User: My target is a bacterial protein called Pathogenicity locus, possibly one domain of it: MAFSSNEKELLRTVKGVGPKVIARLEELGFSGFEELAEADARDITKAISEELGASCWRNSPMARAAIEGAIRLAQEKSEGKGS

My starting binder is this nanobody: QVQLQESGGGLVQAGGSLRLSCAASGRFDGDNMMGWYRQAPGKERELVATISDNGVIDYADSVRGRFTIARDNAKNTVYLQMNSLNPEDTAVYYCNALVLSPYDLSEYDYWGQGTQVTVSS

Modelled complex:
């Protein structure tokens, strides 16, 4: 499963989140903001670094901030759902 | 483009020490990690040590306690102090830098040409 076109467009507004980051999130199994909103950024950066081998992802403040921003966006959009 | 230049390799007797240096020719645009890999004849290249630009260090088990990695961010240079060398440390040592783009977190890496370290018994 994949993020919707609207979700992808929203994710691209987050600093550091482009098509490659979105694809990596989908490869980890995220396909919607409900799932992403519940994630831990450290788990995501660790999982990406393990896919890549030796990696900046585990220890990069930029990577952590980008993933945290994506999660925060997902939380905001999930909280905005009314009745 | 950034280029990496290694120095400090050579021939040393077992029990001896060498210090490798690797200088980058430009600035990295993004969070980055520098380090050393080595490749002995007939073996696959293996990680030796890494140090991130914010100081996080990791060592291969085979060198922990004998090798020390350090980094001078002002000079954009990484060093590997190799102590208590033994013949199994004989290899070509390669400097590596891995960089994340600040825009889309694309990864790209740079490699030096390698420097030979030979430890005689």
């Amino acid at each position: 499963m994949a993020f919707s076109s609207n979700e992808k467009e929203l994710l691209r507004t987050v600093k550091g989140v482009g098509p490659k980051v979105i694809a990596r999130l989908e490869e980890l199994g995220f396909s919607g903001f409900e799932e992403l909103a519940e994630a831990d950024a450290r788990d995501i950066t660790k999982a990406i670094s393990e896919e890549l081998g030796a990696s900046c992802w585990r220890n990069s403040p930029m990577a952590r901030a980008a993933i945290e921003g994506a999660i925060r966006l997902a939380q905001e959009k999930s909280e905005g759902k009314g009745s | 483009q950034v280029q990496l230049q290694e120095s400090g390799g050579g021939l040393v007797q077992a029990g001896g020490s060498l210090r490798l240096s690797c200088a980058a020719s430009g600035r990295f645009d993004g969070d980055n990690m520098m380090g050393w890999y080595r490749q002995a004849p007939g073996k696959e290249r293996e990680l030796v040590a890494t140090i991130s630009d914010n100081g996080v260090i990791d060592y291969a088990d085979s060198v922990r306690g004998r090798f020390t990695i350090a980094r001078d961010n002002a000079k954009n240079t990484v060093y590997l102090q190799m102590n208590s060398l033994n013949p199994e440390d004989t290899a070509v040592y390669y400097c590596n830098a891995l960089v994340l783009s600040p825009y889309d977190l694309s990864e790209y890496d740079y490699w030096g040409q390698g420097t030979q370290v030979t430890v005689s018994s």

Where does it sit?

Advisor: On helices and loops where the target presents nonpolar Trp57 and Met62, positive Lys20 and Arg24, and small residues from Ala54 to Cys56. Every structure and change in binding here is computed, not measured. Numbering is sequential along each chain, without an antibody scheme. Each design is compared with the reference, the best so far.

User: Binder Leu100, in CDR3, rests against target Cys56 and Trp57. L100Y: keep or toss, binding-wise?

Advisor: Toss; predicted binding worsens. Tyrosine cannot be placed reliably, but its larger, polar-tipped ring may fit this nonpolar spot poorly.

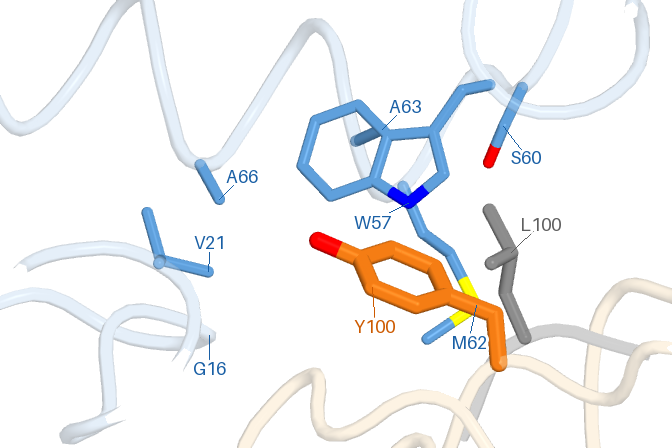
L100Y, with the old side chain gray, the new one orange, and target residues including Trp57 and Met62 blue. These views use one predicted model apiece and draw its polar contacts as dashes; the text follows the consensus of the predictions, so the two can differ.

User: Binder Asp31, in CDR1, touches target Ser60 and Met62, hydrogen-bonding to the serine and the methionine's backbone. Can I order D31Y without worrying about losing binding?

Advisor: No, binding is predicted to drop. The new contacts are uncertain; tyrosine probably cannot reproduce the short carboxylate's hydrogen bonds.

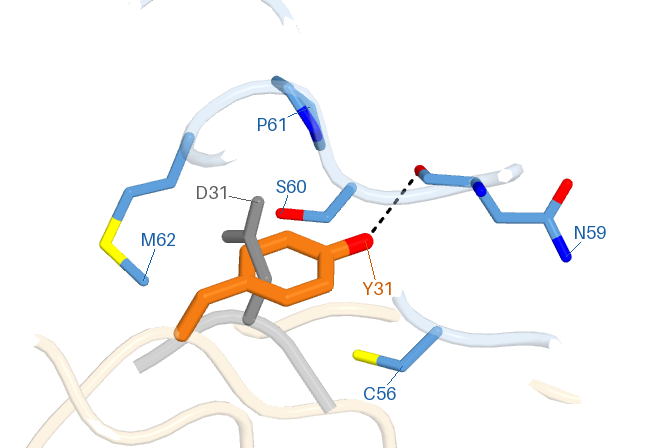
D31Y beside target Ser60, Pro61 and Met62.

User: Binder Pro102 touches target Met62, while binder Leu105 touches target Val21, Trp57, Met62 and Ala63 and bonds through its backbone to Arg24. Is this binder improved by P102T with L105F?

Advisor: It appears not; modelled binding worsens. No dependable pose emerges. Losing proline could loosen CDR3, or phenylalanine could crowd the patch.

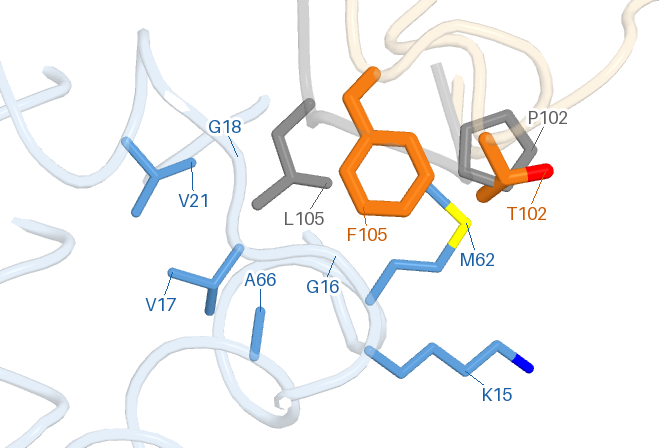
P102T and L105F laid onto the reference pose, near target Gly16, Val21 and Met62.

User: Binder Leu98, in CDR3, lies against target Ala54 and Ser55. Tell me plainly whether L98E helps or harms binding.

Advisor: It helps in the prediction, and joins the reference. Glutamate contacts target Ser55 and Cys56, hydrogen-bonding to the serine and the cysteine's backbone, while binder Met33 also reaches Cys56. This loop apparently offers polar partners that leucine cannot use.

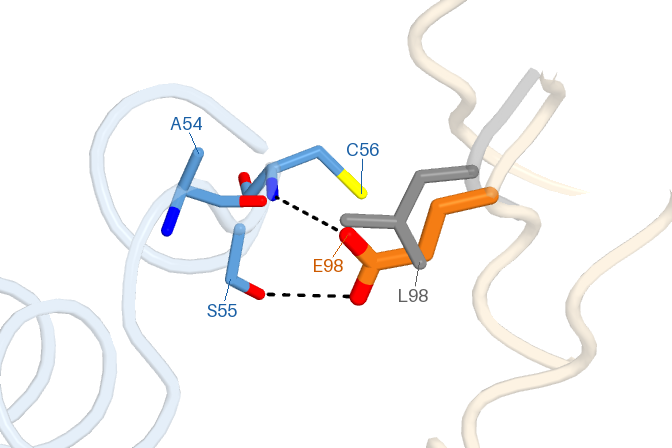
L98E beside target Ala54, Ser55 and Cys56.

User: Binder Asn54, in CDR2, hydrogen-bonds to target Asn59's backbone, and binder Leu100 still meets target Cys56 and Trp57. True or false: N54G with L100I strengthens binding.

Advisor: False; predicted binding gets much weaker. The geometry is unresolved. Glycine has no side chain to make that bond, and isoleucine branches differently from leucine, so either could be responsible.

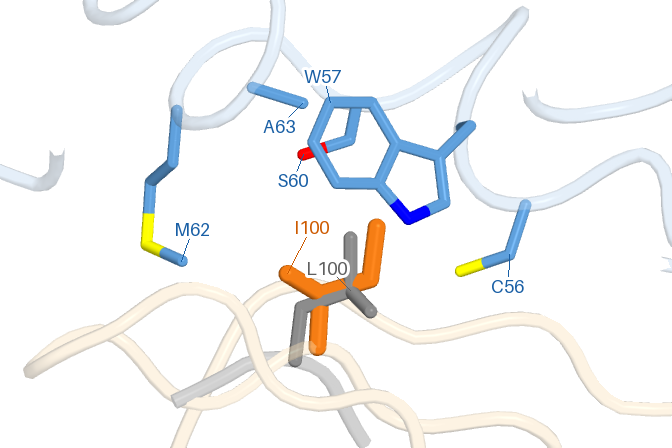
L100I beside target Cys56, Trp57 and Met62.

User: Binder Glu107 now forms salt bridges with target Lys20 and Arg24, touches Leu52 and hydrogen-bonds to Trp57. Binder Asp31 and Leu105 both meet target Met62. D31Y, L105F and E107Q together: keep or toss?

Advisor: Toss; computed binding falls sharply, with no trustworthy pose. Glutamine removes the charge behind the salt bridges, which may compound the harm D31Y does alone.

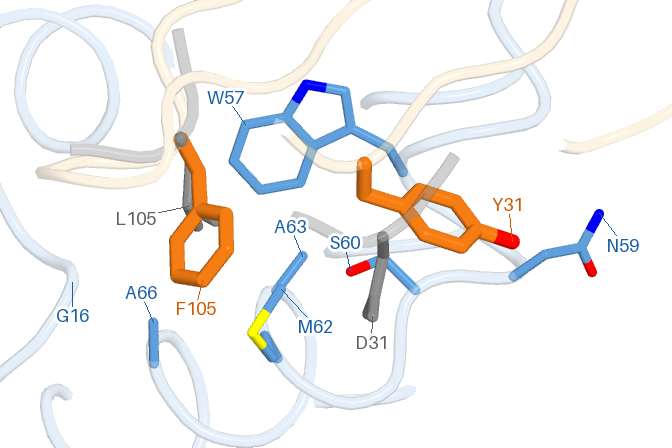
L105F and D31Y near target Trp57, Ser60 and Met62.

User: Can I order E107M alone, replacing that partner of target Lys20, Arg24 and Trp57, without losing binding?

Advisor: No, binding is expected to drop. Methionine contacts only target Ala54, and binder Glu98 loses its hydrogen bond to target Ser55. A nonpolar contact seems poor compensation for paired charges.

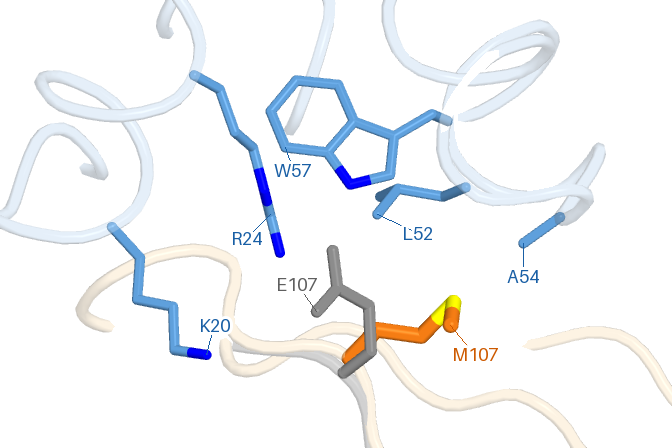
E107M among target Lys20, Arg24, Ala54 and Trp57.

User: Binder Gly30, in CDR1, only grazes target Met62. Is the binder improved by G30I?

Advisor: It appears not; predicted binding is far worse. Isoleucine's placement is uncertain, and so faint a contact doesn't explain the loss. The loop may need glycine's small size or backbone freedom.

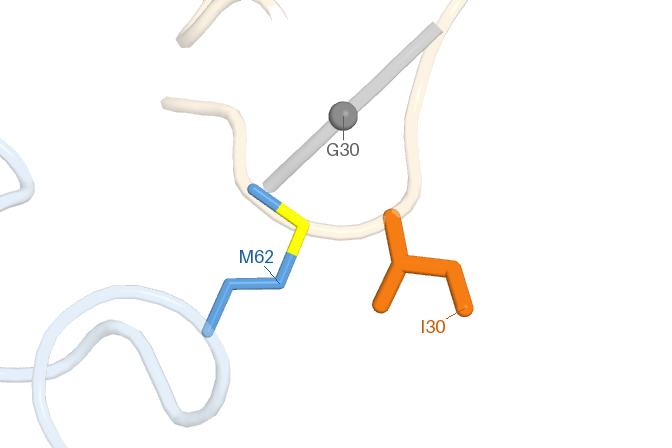
G30I laid onto the reference pose beside target Met62.

User: Binder Tyr103 brushes target Gly16, and binder Leu105 sits on target Val21, Trp57, Met62 and Ala63. Tell me plainly whether Y103D with L105I helps or harms.

Advisor: It helps predicted binding greatly, and both mutations enter the reference. Asp103 has no steady contact. Ile105 keeps target Trp57, Met62 and Ala63 and adds a backbone-to-backbone hydrogen bond with Gly16. Between them, binder Asp104 now bonds to target Gly18's backbone and touches Pro19.

Binder Glu98, Pro102 and Glu107 lose some packing, but CDR3 seems to settle better against the target's glycine-rich loop. Neither mutation can be credited alone.

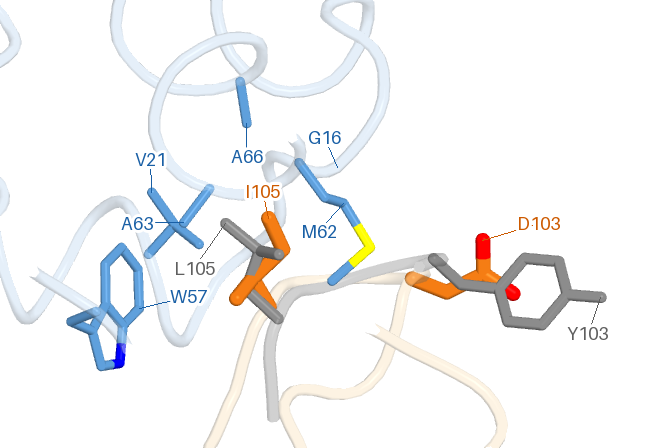
L105I and Y103D near target Gly16, Trp57 and Met62.

User: Binder Asn54 bonds to target Asn59, binder Leu100 covers target Cys56 and Trp57, and binder Pro102 skims target Gly16 and Met62. True or false: N54L, L100A and P102L together strengthen binding.

Advisor: False; modelled binding is much weaker, and the pose is unclear. Leu54 cannot make asparagine's hydrogen bond, and Ala100 offers less nonpolar surface, both plausible costs.

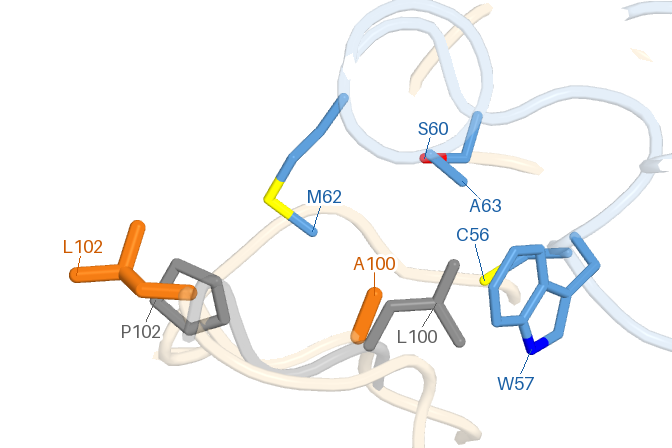
L100A and P102L laid onto the reference pose near target Cys56, Trp57 and Met62.

User: Binder Met33 contacts target Ser55 and Cys56, binder Pro102 hardly reaches the target, and binder Ser106 touches target Lys20. M33Q, P102V and S106T: keep or toss?

Advisor: Keep; predicted binding improves, so the reference takes all three. Gln33 hydrogen-bonds to target Ala54's backbone and still touches Cys56, which binder Glu98 packs against again. Val102 leans on target Met62, and Thr106 stays against target Lys20. The added bond and packing could both contribute.

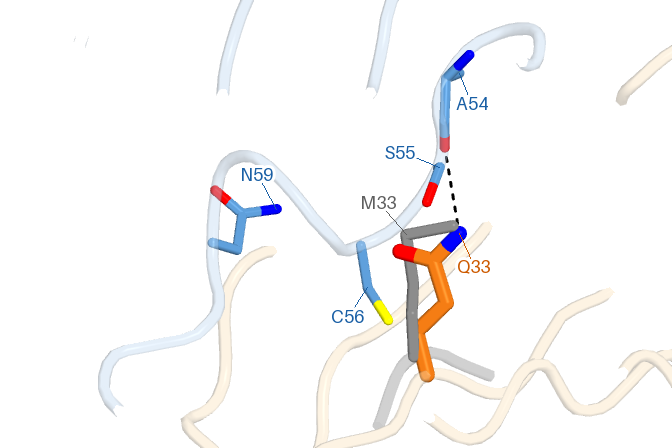
M33Q beside target Ala54, Ser55 and Cys56.

User: Binder Asp31 hydrogen-bonds to target Ser60 and Met62, and binder Glu98 to target Ser55 and Cys56. Can I order D31W with E98Q without losing binding?

Advisor: No, computed binding declines. Trp31 spreads over target Cys56 and Asn59 through Met62 without hydrogen bonds, and Gln98 holds Cys56 but loses Ser55. Binder Gln33 switches partners, and binder Asn54 loses its bond. Broader contact apparently cannot replace well-placed acids.

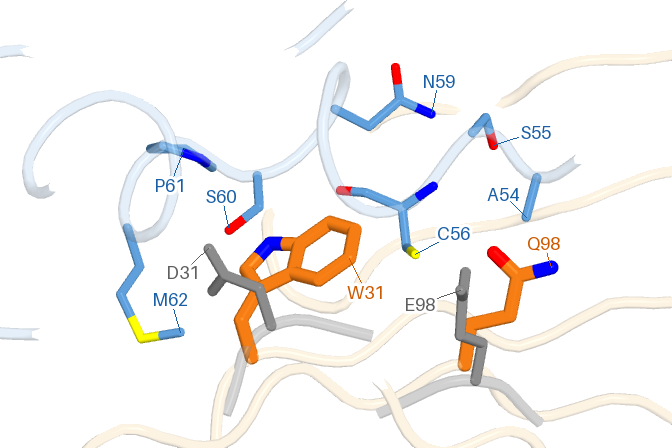
D31W and E98Q near target Ser55, Cys56, Ser60 and Met62.

User: Binder Ser101 grazes target Met62, binder Glu107 engages target Arg24, Leu52 and Trp57, and binder Tyr108 hydrogen-bonds to target Lys20. Is the binder improved by S101M, E107D and Y108D?

Advisor: It appears not; predicted binding worsens greatly. Without a reliable pose the cause is open, though both aspartates may be too short to reach the old partners.

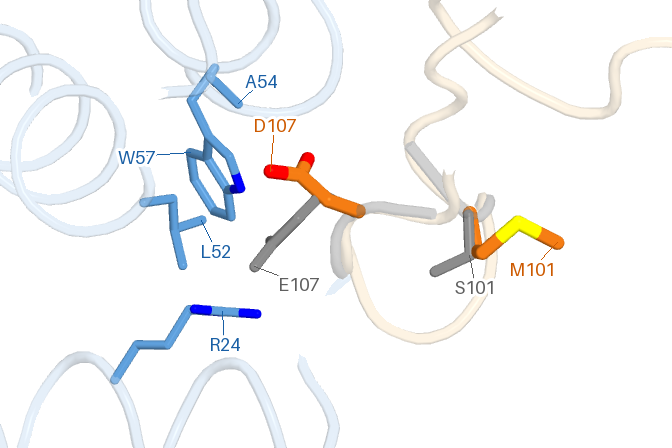
E107D and S101M with target Arg24, Leu52 and Trp57.

User: Binder Ile105 bonds to target Gly16's backbone and nestles against Trp57, Met62 and Ala63. Tell me plainly whether I105Y helps or harms.

Advisor: It harms modelled binding. Tyrosine touches target Gly16, Val21, Met62 and Ala66 and bonds to Met62's backbone, but gives up Trp57, Ala63 and the Gly16 bond. Binder Gln33 and Asn54 also lose their bonds to the target backbone, suggesting that the ring shifts the wider interface.

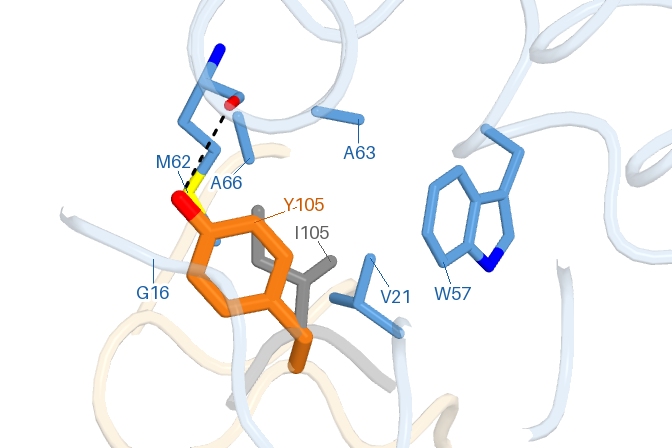
I105Y among target Gly16, Val21, Trp57 and Met62.

User: Binder Asp31 bonds to target Ser60 and Met62, binder Asp103 brushes target Gly16 and Val17, and binder Glu107 pairs with target Arg24. True or false: D31I, D103V and E107I together strengthen binding.

Advisor: False; binding is predicted to be far weaker. The new contacts are undetermined, but these nonpolar side chains cannot form hydrogen bonds or salt bridges, a likely cause.

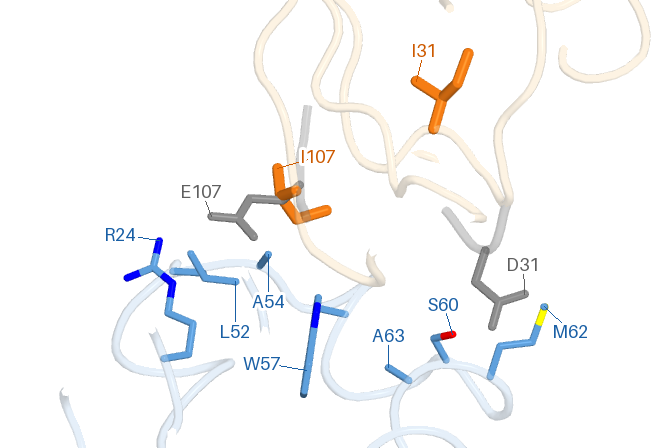
E107I and D31I near target Arg24, Trp57, Ser60 and Met62.

User: Binder Asp104 touches target Pro19 and hydrogen-bonds to the backbone of Gly18, Lys20 and Val21. D104Y: keep or toss?

Advisor: Toss; predicted binding drops steeply. Tyrosine lies along target Val17, Gly18 and Pro19 without those bonds. Binder Thr106 and Tyr108 lose target Lys20, although binder Glu107 gains a salt bridge to it. Aspartate probably caps the exposed backbone NH groups at the start of a target helix, which tyrosine cannot mimic.

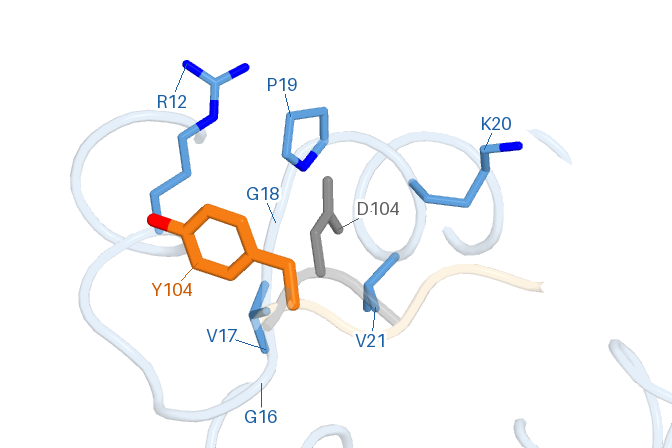
D104Y beside target Gly18, Pro19, Lys20 and Val21.

User: Binder Ser101 skims target Met62, binder Asp104 holds that helix, and binder Ile105 spans target Gly16 and the Trp57 patch. Can I order S101P, D104N and I105V without losing binding?

Advisor: No, a large loss is expected, with no clear pose. Proline may distort the loop, neutral asparagine may cap the helix less well, and valine may underfill the patch. Their effects cannot be separated.

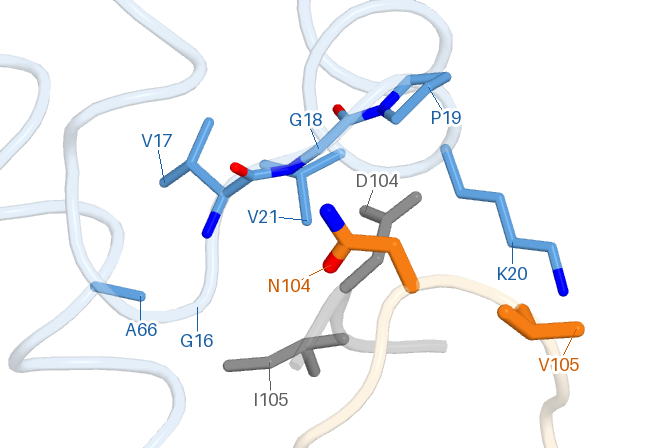
D104N and I105V laid onto the reference pose near target Gly16, Gly18 and Lys20.

User: Binder Asn32, in CDR1, only just reaches target Cys56. Is the binder improved by N32T?

Advisor: It appears not; computed binding is much worse. Threonine makes the same faint contact, so the contacts don't explain it. Asparagine may support the loop's shape.

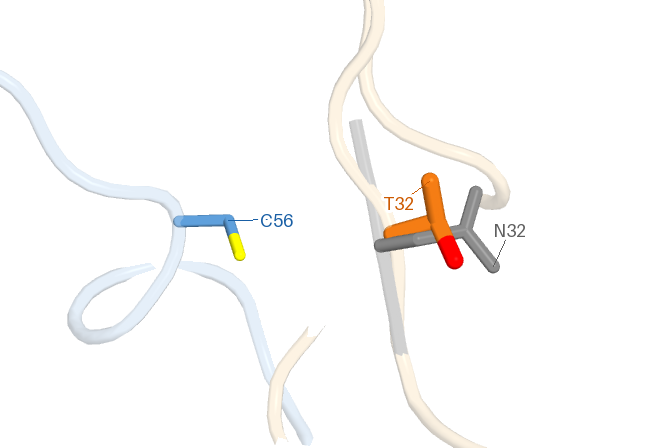
N32T beside target Cys56.

User: Binder Gly30 and Asn32 lightly touch target Met62 and Cys56, respectively. Tell me plainly whether G30D with N32F helps or harms.

Advisor: It harms predicted binding severely. Neither new residue keeps a steady target contact, and binder Asn54 loses its bond to target Asn59. A reshaped CDR1 might disturb neighbouring CDR2.

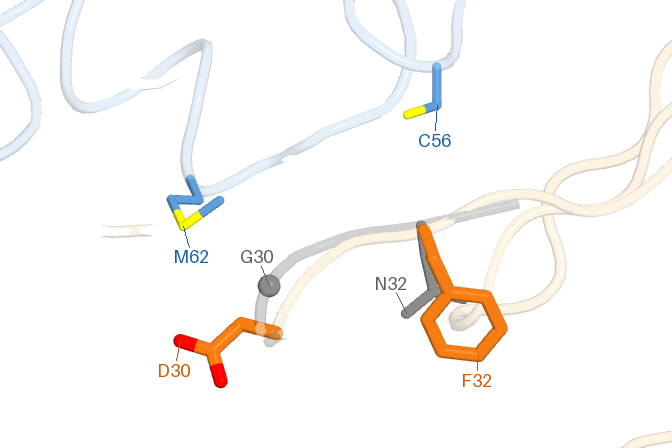
N32F and G30D with target Cys56 and Met62.

User: Which design comes out best, and what does this target want?

Advisor: The best carries M33Q, L98E, P102V, Y103D, L105I and S106T. It has a confidently modelled interface and is predicted to bind far better than the start: QVQLQESGGGLVQAGGSLRLSCAASGRFDGDNQMGWYRQAPGKERELVATISDNGVIDYADSVRGRFTIARDNAKNTVYLQMNSLNPEDTAVYYCNAEVLSVDDITEYDYWGQGTQVTVSS

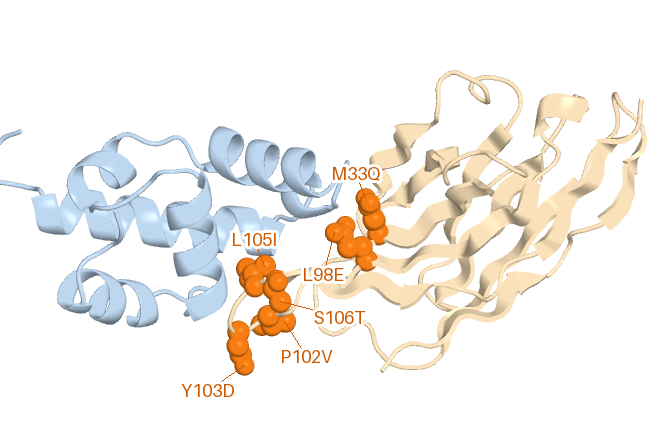
The whole final complex, with the target pale blue, the binder pale orange and side chains that differ from the start as orange spheres.

The predictions favor well-placed acids around a nonpolar centre. The binder's Asp31 bonds to target Ser60 and Met62, its Glu98 to target Ser55 and Cys56, its Asp104 to the target backbone at Gly18, Lys20 and Val21, and its Glu107 to target Arg24 and Trp57.

In the centre, they favor medium-sized aliphatic side chains: binder Leu100 and Ile105 against target Trp57, with binder Val102 against target Met62. Around the edge, binder Gln33, Asn54 and Tyr108 add hydrogen bonds, and binder Asp58 pairs with target Arg58, though neither these nor Val102 are tested singly.

They disfavor tyrosine at binder positions 31, 100, 104 and 105, and trading the bonded acids for neutral side chains. They also favor leaving binder Gly30 and Asn32 alone, since even a residue that hardly contacts the target can be costly to replace.